Editing a minibinder against a cupin domain protein

The target, (S)-ureidoglycine aminohydrolase cupin domain-containing protein, or possibly one domain of it: MTAASDLDAQTPGTGAATATEPGAGSASESRSAAGSAPASFAVNIPGIADDELEAEPLDPSQIVSGEPVVTGKVLWESPDGRQIRGIWQITPGVVTDTEANELFVVVSGRATIEVEGGPVLEVGPGDACVLREGDRTQWTVHETLRKAYHISL

The starting minibinder, 81 residues long: LKDLSDISPNEMRVVEMDPDGDFVYVYNADGELLYIFDNTEYGPEHEKELRQFRFLLRQALKQGKLSDETRATIFEFLASN

Predicted complex (target, then binder):
């Protein structure tokens, strides 16, 4: 087993979970808190549609109109820091971004994404979207949009 | 020096880290020091600042304007913290 559990994740090591023989009955409602250890095995992350997120404010230059509020949560980072998986949410408004290589799936909400020199994408719940490193985009967020994503830096 | 929340990912150009990782220094294109991350702290407020700093660093990487050396320093920090 090659589990090096501490540094795969953004969170501090969890140390607190000393359950040696978790009975089947503690089908955990989430093991102790945030700060889960980096996964050396498969993991289920339930309930992301309602998960609590933290502020990830945009640079002011990215805001074209409205008062969009961006929040997010990193669920996993690769050991070399180059790949990130997480949850991201933005409320209505118009914003710009420069994208990384990314796959995301829309959990809820709706937006129009204009890719400079490329297509205009209309995204909504259940859609998967692939963005390429360096794409310059403008997002018009019609309904608060939450996505699950994987990016490579 | 700026507060972390006031630093634009677009103005960040150079990141340097002490050999032991205790302090990380962020500069703009003109060599002006913007921010020092103090990695010797601990506790909930530090953990929040660390998450915010990691987010800022990832946003700066996305802009595609950093030297290979600065990118390597950022990835070294992200992998270790």
């Amino acid at each position: 087993m090659t589990a090096a559990s501490d540094l795969d994740a953004q969170t501090p090591g969890t140390g607190a979970a000393t359950a040696t023989e978790p009975g089947a009955g503690s089908a955990s409602e989430s093991r102790s808190a945030a700060g889960s250890a980096p996964a050396s095995f498969a993991v289920n992350i339930p309930g992301i549609a309602d998960d609590e997120l933290e502020a990830e404010p945009l640079d002011p230059s990215q805001i074209v109109s409205g008062e969009p509020v961006v929040t997010g949560k990193v669920l996993w980072e690769s050991p070399d820091g180059r790949q990130i998986r997480g949850i991201w949410q933005i409320t209505p408004g118009v914003v710009t971004d420069t994208e990384a290589n990314e796959l995301f799936v829309v959990v809820s909400g709706r937006a129009t994404i204009e890719v400079e020199g490329g297509p205009v994408l209309e995204v909504g719940p259940g859609d998967a979207c692939v963005l390429r490193e360096g794409d310059r985009t403008q997002w018009t967020v019609h309904e608060t949009l939450r996505k699950a994503y994987h990016i490579s830096l | 020096l700026k507060d972390l929340s006031d630093i634009s990912p677009n103005e960040m150009r150079v990141v340097e880290m002490d050999p032991d990782g205790d302090f990380v220094y962020v500069y703009n294109a003109d060599g002006e020091l913007l921010y020092i991350f103090d990695n010797t702290e601990y506790g909930p407020e530090h953990e929040k600042e660390l998450r915010q700093f990691r987010f800022l660093l990832r946003q700066a990487l996305k802009q595609g304007k950093l030297s290979d050396e600065t990118r390597a320093t950022i990835f070294e920090f992200l992998a270790s913290n």

The site on the target is rich in acidic residues, including E54, E56, D59, E77, D80, D97 and E99. It also holds the hydrophobic I84 and L153 and the positively charged R82. The binder faces it with two helices and a loop near its N-terminus.

Nothing here is measured: the structures are computed, and every statement about binding is inferred from them. Each trial makes one edit to the reference, the best design so far, beginning with the starting sequence.

Trial 1. What does F55Y do in the binder's first helix? Prediction: F55Y is expected to help. The phenylalanine rests against target E56. Tyrosine keeps that contact and adds hydrogen bonds to the backbone of target E56 and P57. Its hydroxyl probably accounts for the gain, anchoring a ring that already lies against this loop. The edit is carried forward into the reference.

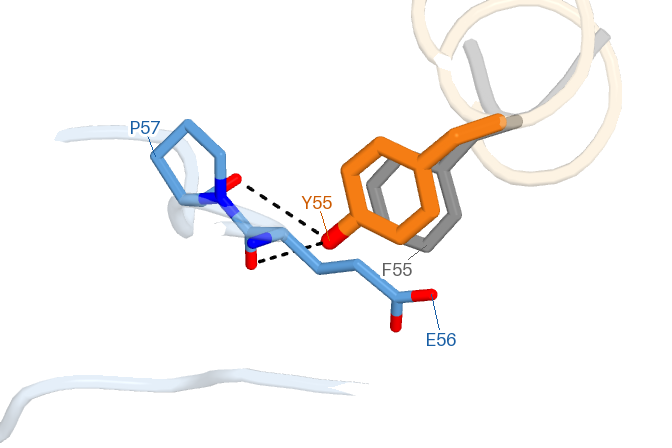
F55Y, with the old side chain in gray, the new one in orange and target residues E56 and P57 in blue. Throughout, dashed lines are the polar contacts of just the one model drawn; only those that persist from model to model count as bonds in the text.

Trial 2. How does the design fare with K62L, further along that helix? Prediction: with K62L, it is predicted to bind far more weakly. The lysine forms a salt bridge with target D97 and lies against E99 and A100. Leucine touches target A100 and L153 but has no charge to offer D97, the likely cause of the loss. As the binder shifts, its Y55 also loses the hydrogen bond to target P57, and its F75 leaves target G81.

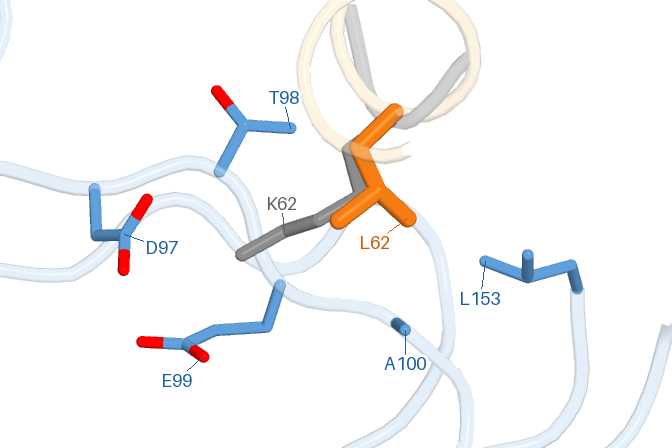
K62L beside target D97, T98, E99, A100 and L153.

Trial 3. What about N81Y, at the binder's C-terminus? Prediction: N81Y is expected to make little difference. Neither asparagine nor the larger tyrosine stays in contact with the target, and the reference keeps N81.

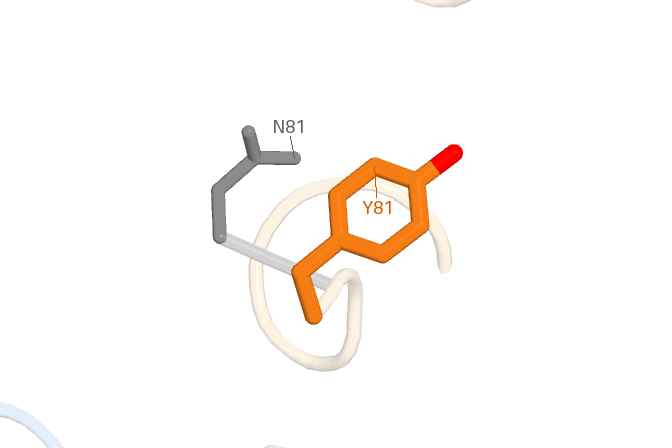
N81Y, with the old binder laid onto the new pose and no target residue near enough to draw.

Trial 4. What happens when K62H puts histidine in the first helix? Prediction: K62H is expected to hurt badly. Histidine gives up the salt bridge to target D97, while nestling against T98, E99 and A100 and hydrogen bonding to the backbone of T98 and A100. Binder F75 again loses target G81. Histidine is mostly neutral at physiological pH, so this result and the leucine one both suggest that position 62 needs its positive charge.

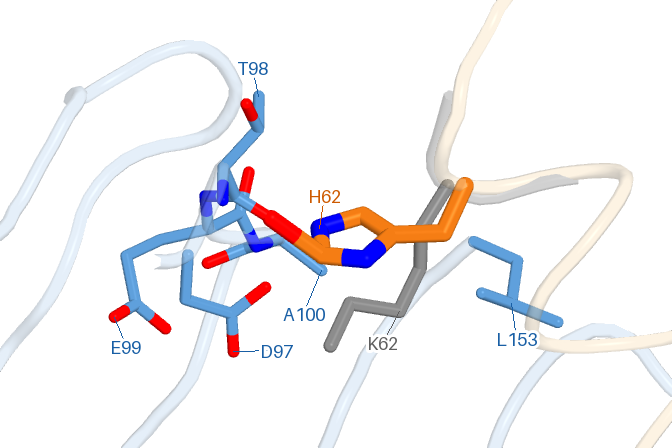
K62H with target D97, T98, E99, A100 and L153.

Trial 5. How does R58M, also in the first helix, affect binding? Prediction: the R58M design is predicted to bind much more weakly. Arginine does two jobs, pairing with target E77 and lying against I84 and L153. Methionine preserves only the hydrophobic contacts, and binder Y55 loses its hydrogen bond to target P57. A flexible nonpolar chain seems unable to make up for the salt bridge, and R58 stays.

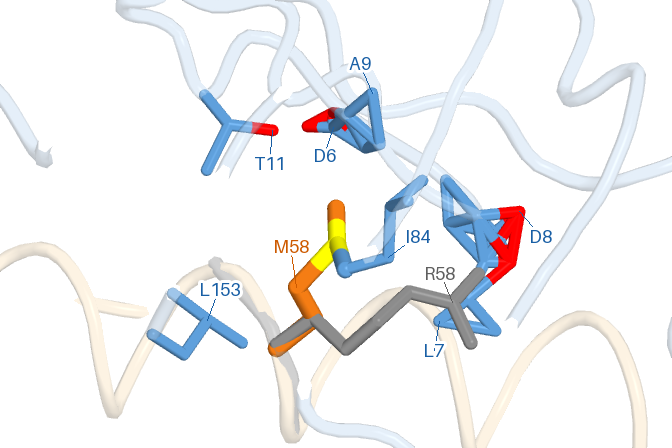
R58M, with the old binder laid onto the new pose, among target residues including D6, D8, I84 and L153.

Trial 6. What follows from F75Q in the binder's second helix? Prediction: F75Q is expected to hurt a great deal. The phenylalanine ring sits against target G81, R82 and L153. Glutamine exchanges this for a hydrogen bond to R82, probably a poor return for the surface that the ring covers. The reference is unchanged.

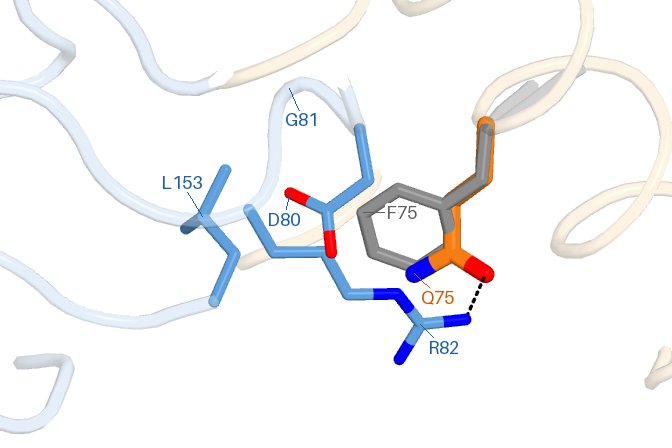
F75Q near target D80, G81, R82 and L153.

Trial 7. And if F75E places a negative charge there? Prediction: with F75E, the design is predicted to bind far more weakly. Glutamate forms a salt bridge with target R82, but the ring's packing is gone and the binder adopts a different pose. Both polar replacements find a partner in R82 and still fall well short, which suggests that this patch favors a broad nonpolar side chain. F75 stays.

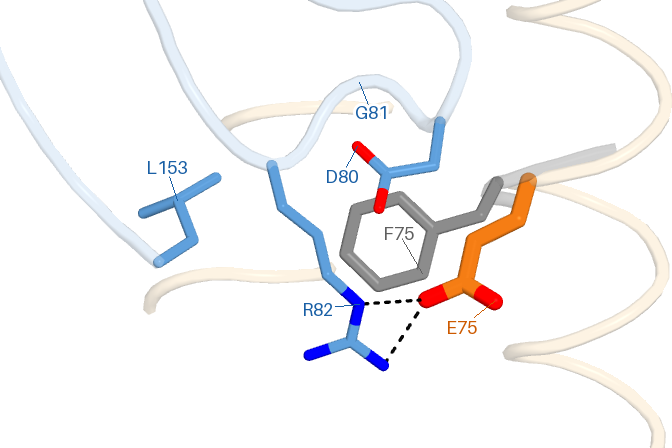
F75E near target D80, G81, R82 and L153.

Trial 8. What does A79K do, one helical turn further on? Prediction: A79K is expected to leave binding about the same. Alanine touches target D80, and so does lysine. Although the charges are opposite, no salt bridge appears in the model, and the edit is not kept.

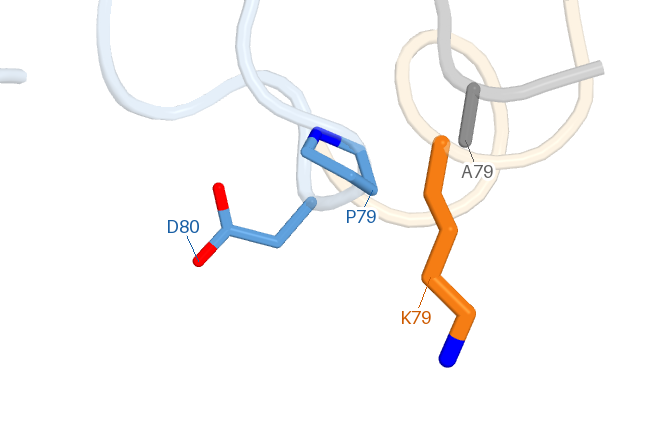
A79K alongside target P79 and D80.

Trial 9. How does the design respond to R71Q in the second helix? Prediction: the R71Q design is predicted to bind about as tightly as the reference. Binder R71 lies near target R82, another positive charge. Glutamine removes that pairing but finds no lasting contact of its own. Any repulsion may be too mild to matter, and R71 remains.

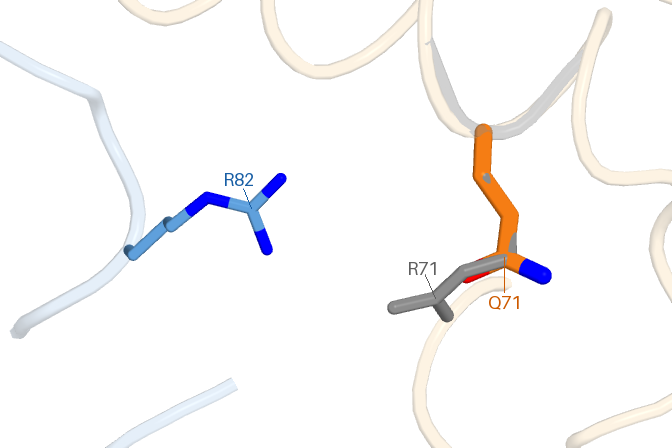
R71Q and target R82.

Trial 10. What comes of R13F in the binder's first strand? Prediction: R13F is expected neither to help nor to hurt. Exchanging a charge for an aromatic ring is a large chemical change, but neither side chain consistently reaches the target. The edit is set aside.

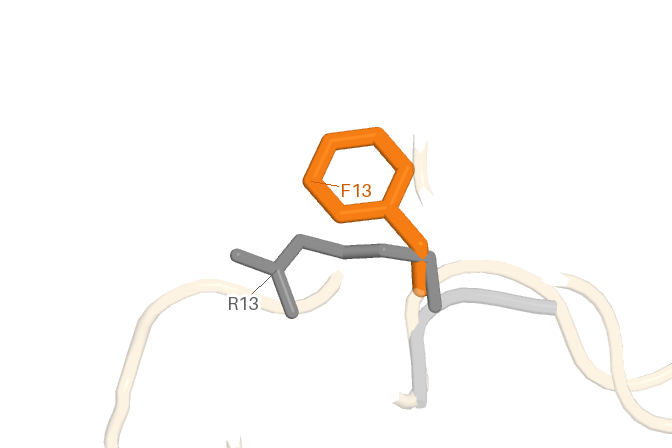
R13F, with no target residue close enough to show.

Trial 11. What is the effect of E47Q in the first helix? Prediction: E47Q is expected to change little. Glutamate only grazes target T18, and glutamine holds no regular contact. Removing a negative charge might seem useful against an acidic target, but this position is probably too peripheral. E47 stays.

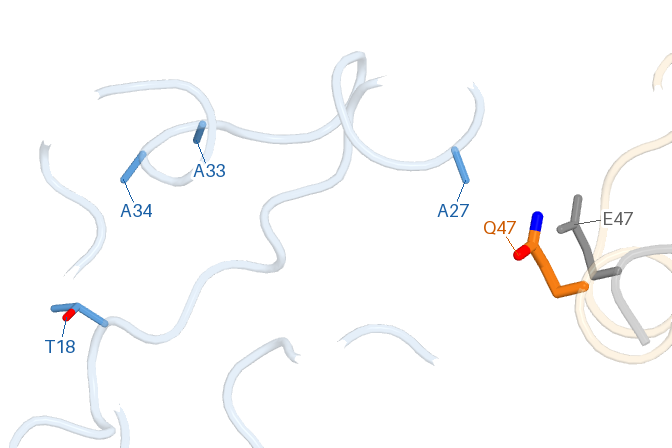
E47Q with target T18, A27, A33 and A34.

Trial 12. What about S80F, at the end of the second helix? Prediction: with S80F, predicted binding is about the same. Serine has no settled partner on the target, and the much larger phenylalanine finds none either. The reference keeps serine.

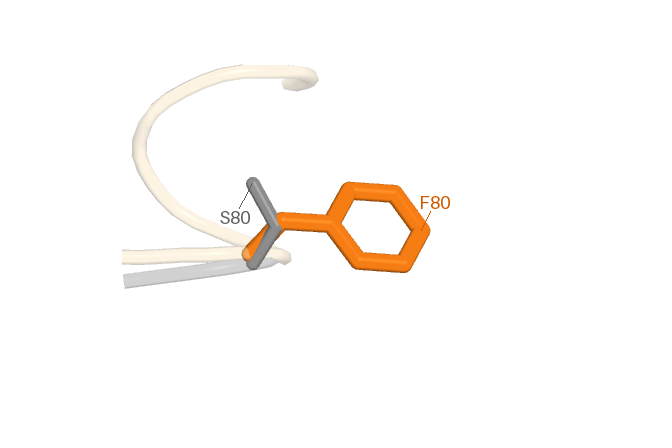
S80F, with no target residue within drawing range.

Trial 13. What happens when E47Y brings a ring to the first helix? Prediction: E47Y is expected to be roughly neutral. The glancing contact with target T18 gives way to nothing persistent. Binder R51 picks up some packing against target E54 as the binder moves, with no evident benefit, and the edit is dropped.

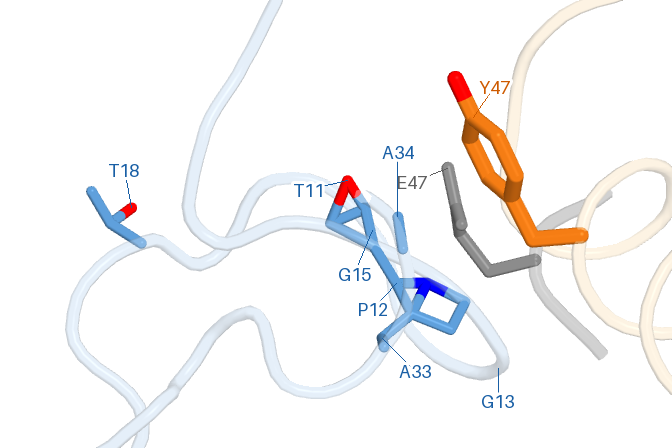
E47Y among target residues including T11, P12, T18, A33 and A34.

Trial 14. How does N10M, in the binder's N-terminal loop, fare? Prediction: the N10M design is predicted to bind more tightly. Asparagine makes no sustained contact, whereas methionine lies against target D59 and Q62. Its longer, flexible side chain probably extends the interface beside the spot where binder S8 meets target D59. N10M joins F55Y in the reference.

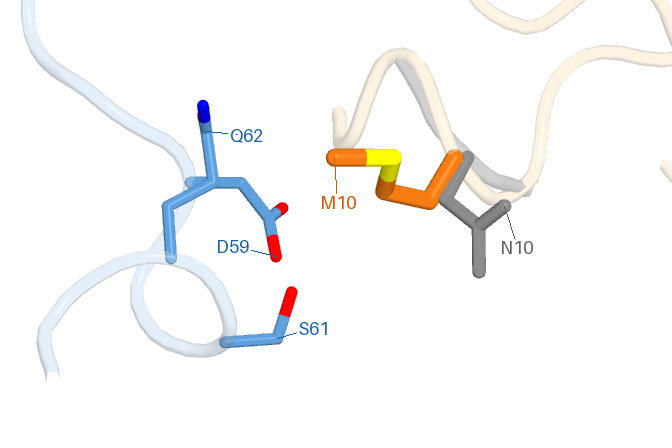
N10M beside target D59, S61 and Q62.

Trial 15. What does Y42E do in another binder loop? Prediction: Y42E is expected to have little effect. Neither tyrosine nor glutamate engages the target reliably, which may be why an extra negative charge is tolerated. The reference retains Y42.

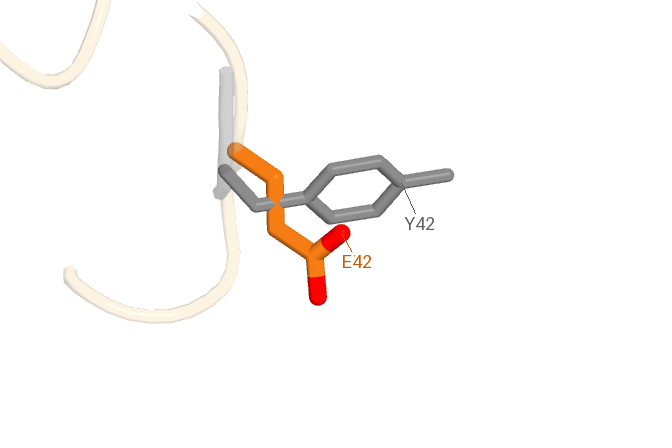
Y42E, with no target residue near enough to appear.

Trial 16. What if R54A shortens a side chain in the first helix? Prediction: R54A is expected to hurt. Binder R54 forms a salt bridge with target E77, and alanine loses it without gaining another contact. Binder R58 also pairs with E77 in the reference, but the bridge from position 54 appears to contribute in its own right. The edit is not kept.

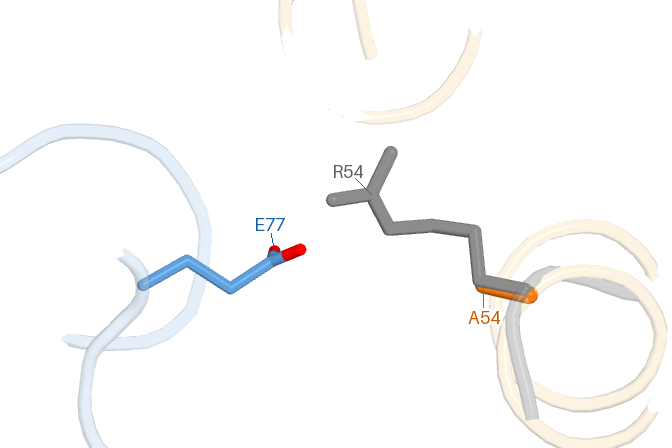
R54A and target E77.

Trial 17. How does R58F, an aromatic edit in the same helix, turn out? Prediction: with R58F, the design is predicted to bind much more weakly. Phenylalanine keeps contact with target I84 and L153 and adds I151, while binder L61 reaches target L153 and binder L78 reaches target G81. However, the salt bridge to target E77 disappears, as do the hydrogen bonds from binder Y55 to the target backbone. As with methionine, packing apparently cannot replace the lost polar interactions. R58 stays.

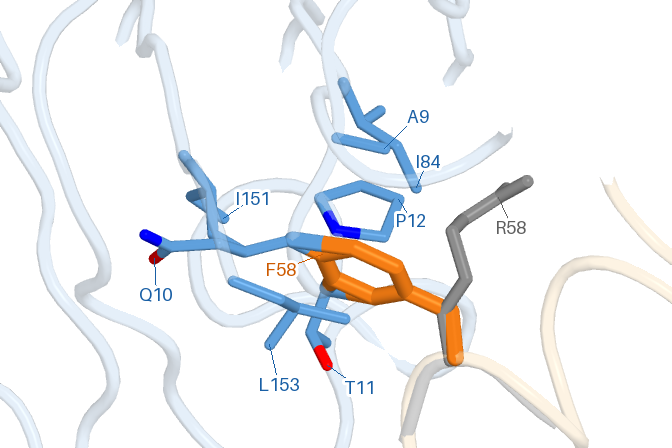
R58F, with the old binder laid onto the new pose, among target residues including I84, I151 and L153.

Trial 18. What results from Q52L in the first helix? Prediction: Q52L is expected to leave binding much as it is. Glutamine brushes target A55 and P57, and leucine sits more fully against P57. That nonpolar contact brings no clear advantage, so Q52 remains.

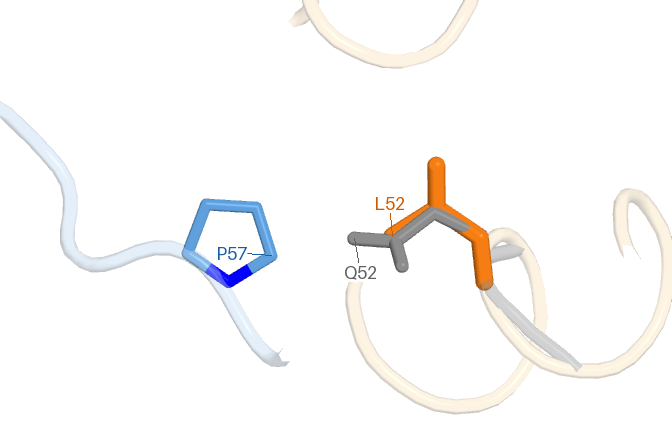
Q52L beside target P57, with the old binder laid onto the new pose.

Trial 19. What happens when R54K exchanges one positive side chain for another? Prediction: R54K is expected to help. Lysine forms a salt bridge with target E77, just as arginine does. Together with R54A, this suggests that the charge matters, though the contacts do not explain why lysine comes out ahead. The edit is carried forward.

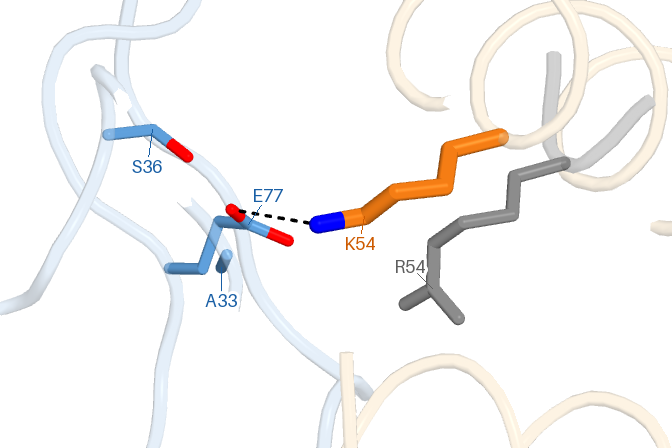
R54K with target A33, S36 and E77.

The best design overall combines F55Y, N10M and R54K. It is predicted to bind far more tightly than the starting design, and its interface is modelled with confidence.

Its sequence: LKDLSDISPMEMRVVEMDPDGDFVYVYNADGELLYIFDNTEYGPEHEKELRQFKYLLRQALKQGKLSDETRATIFEFLASN

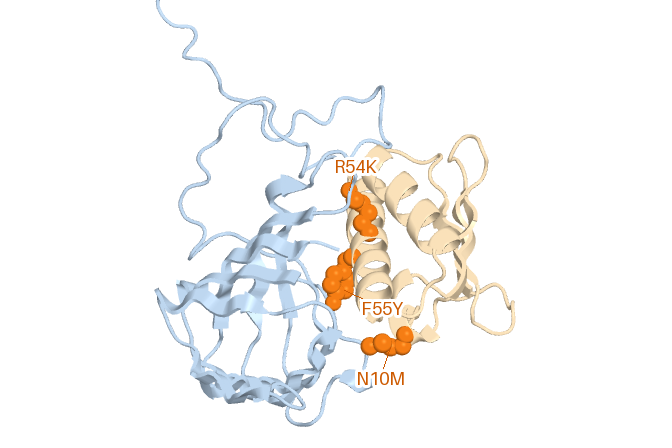
The whole final complex, with the target in pale blue, the binder in pale orange and the side chains that differ from the start as orange spheres.

What does this target want from a binder? The predictions favor a first helix that presents positive side chains to particular acidic residues: binder K54 and R58 to target E77, and binder K62 to target D97. Lysine is the best residue tried at 54, while arginine at 58 combines charge with contact to target I84 and L153. Binder R51 also bridges to target E54, though no trial tests it.

Around those charges, the predictions favor tyrosine at binder position 55, bonding to the backbone of target E56 and P57, and methionine at 10, reaching target D59 and Q62. In the second helix they favor phenylalanine at 75, covering target G81, R82 and L153.

They argue against giving up the salt bridges at binder positions 54, 58 and 62, even where new packing or backbone hydrogen bonds appear in return, and against replacing the ring at 75 with a polar or acidic side chain. The edits tried at binder positions 13, 42, 47, 52, 71, 79, 80 and 81 leave predicted binding about the same, so added bulk or altered charge seems to offer little at places that meet the target lightly or not at all.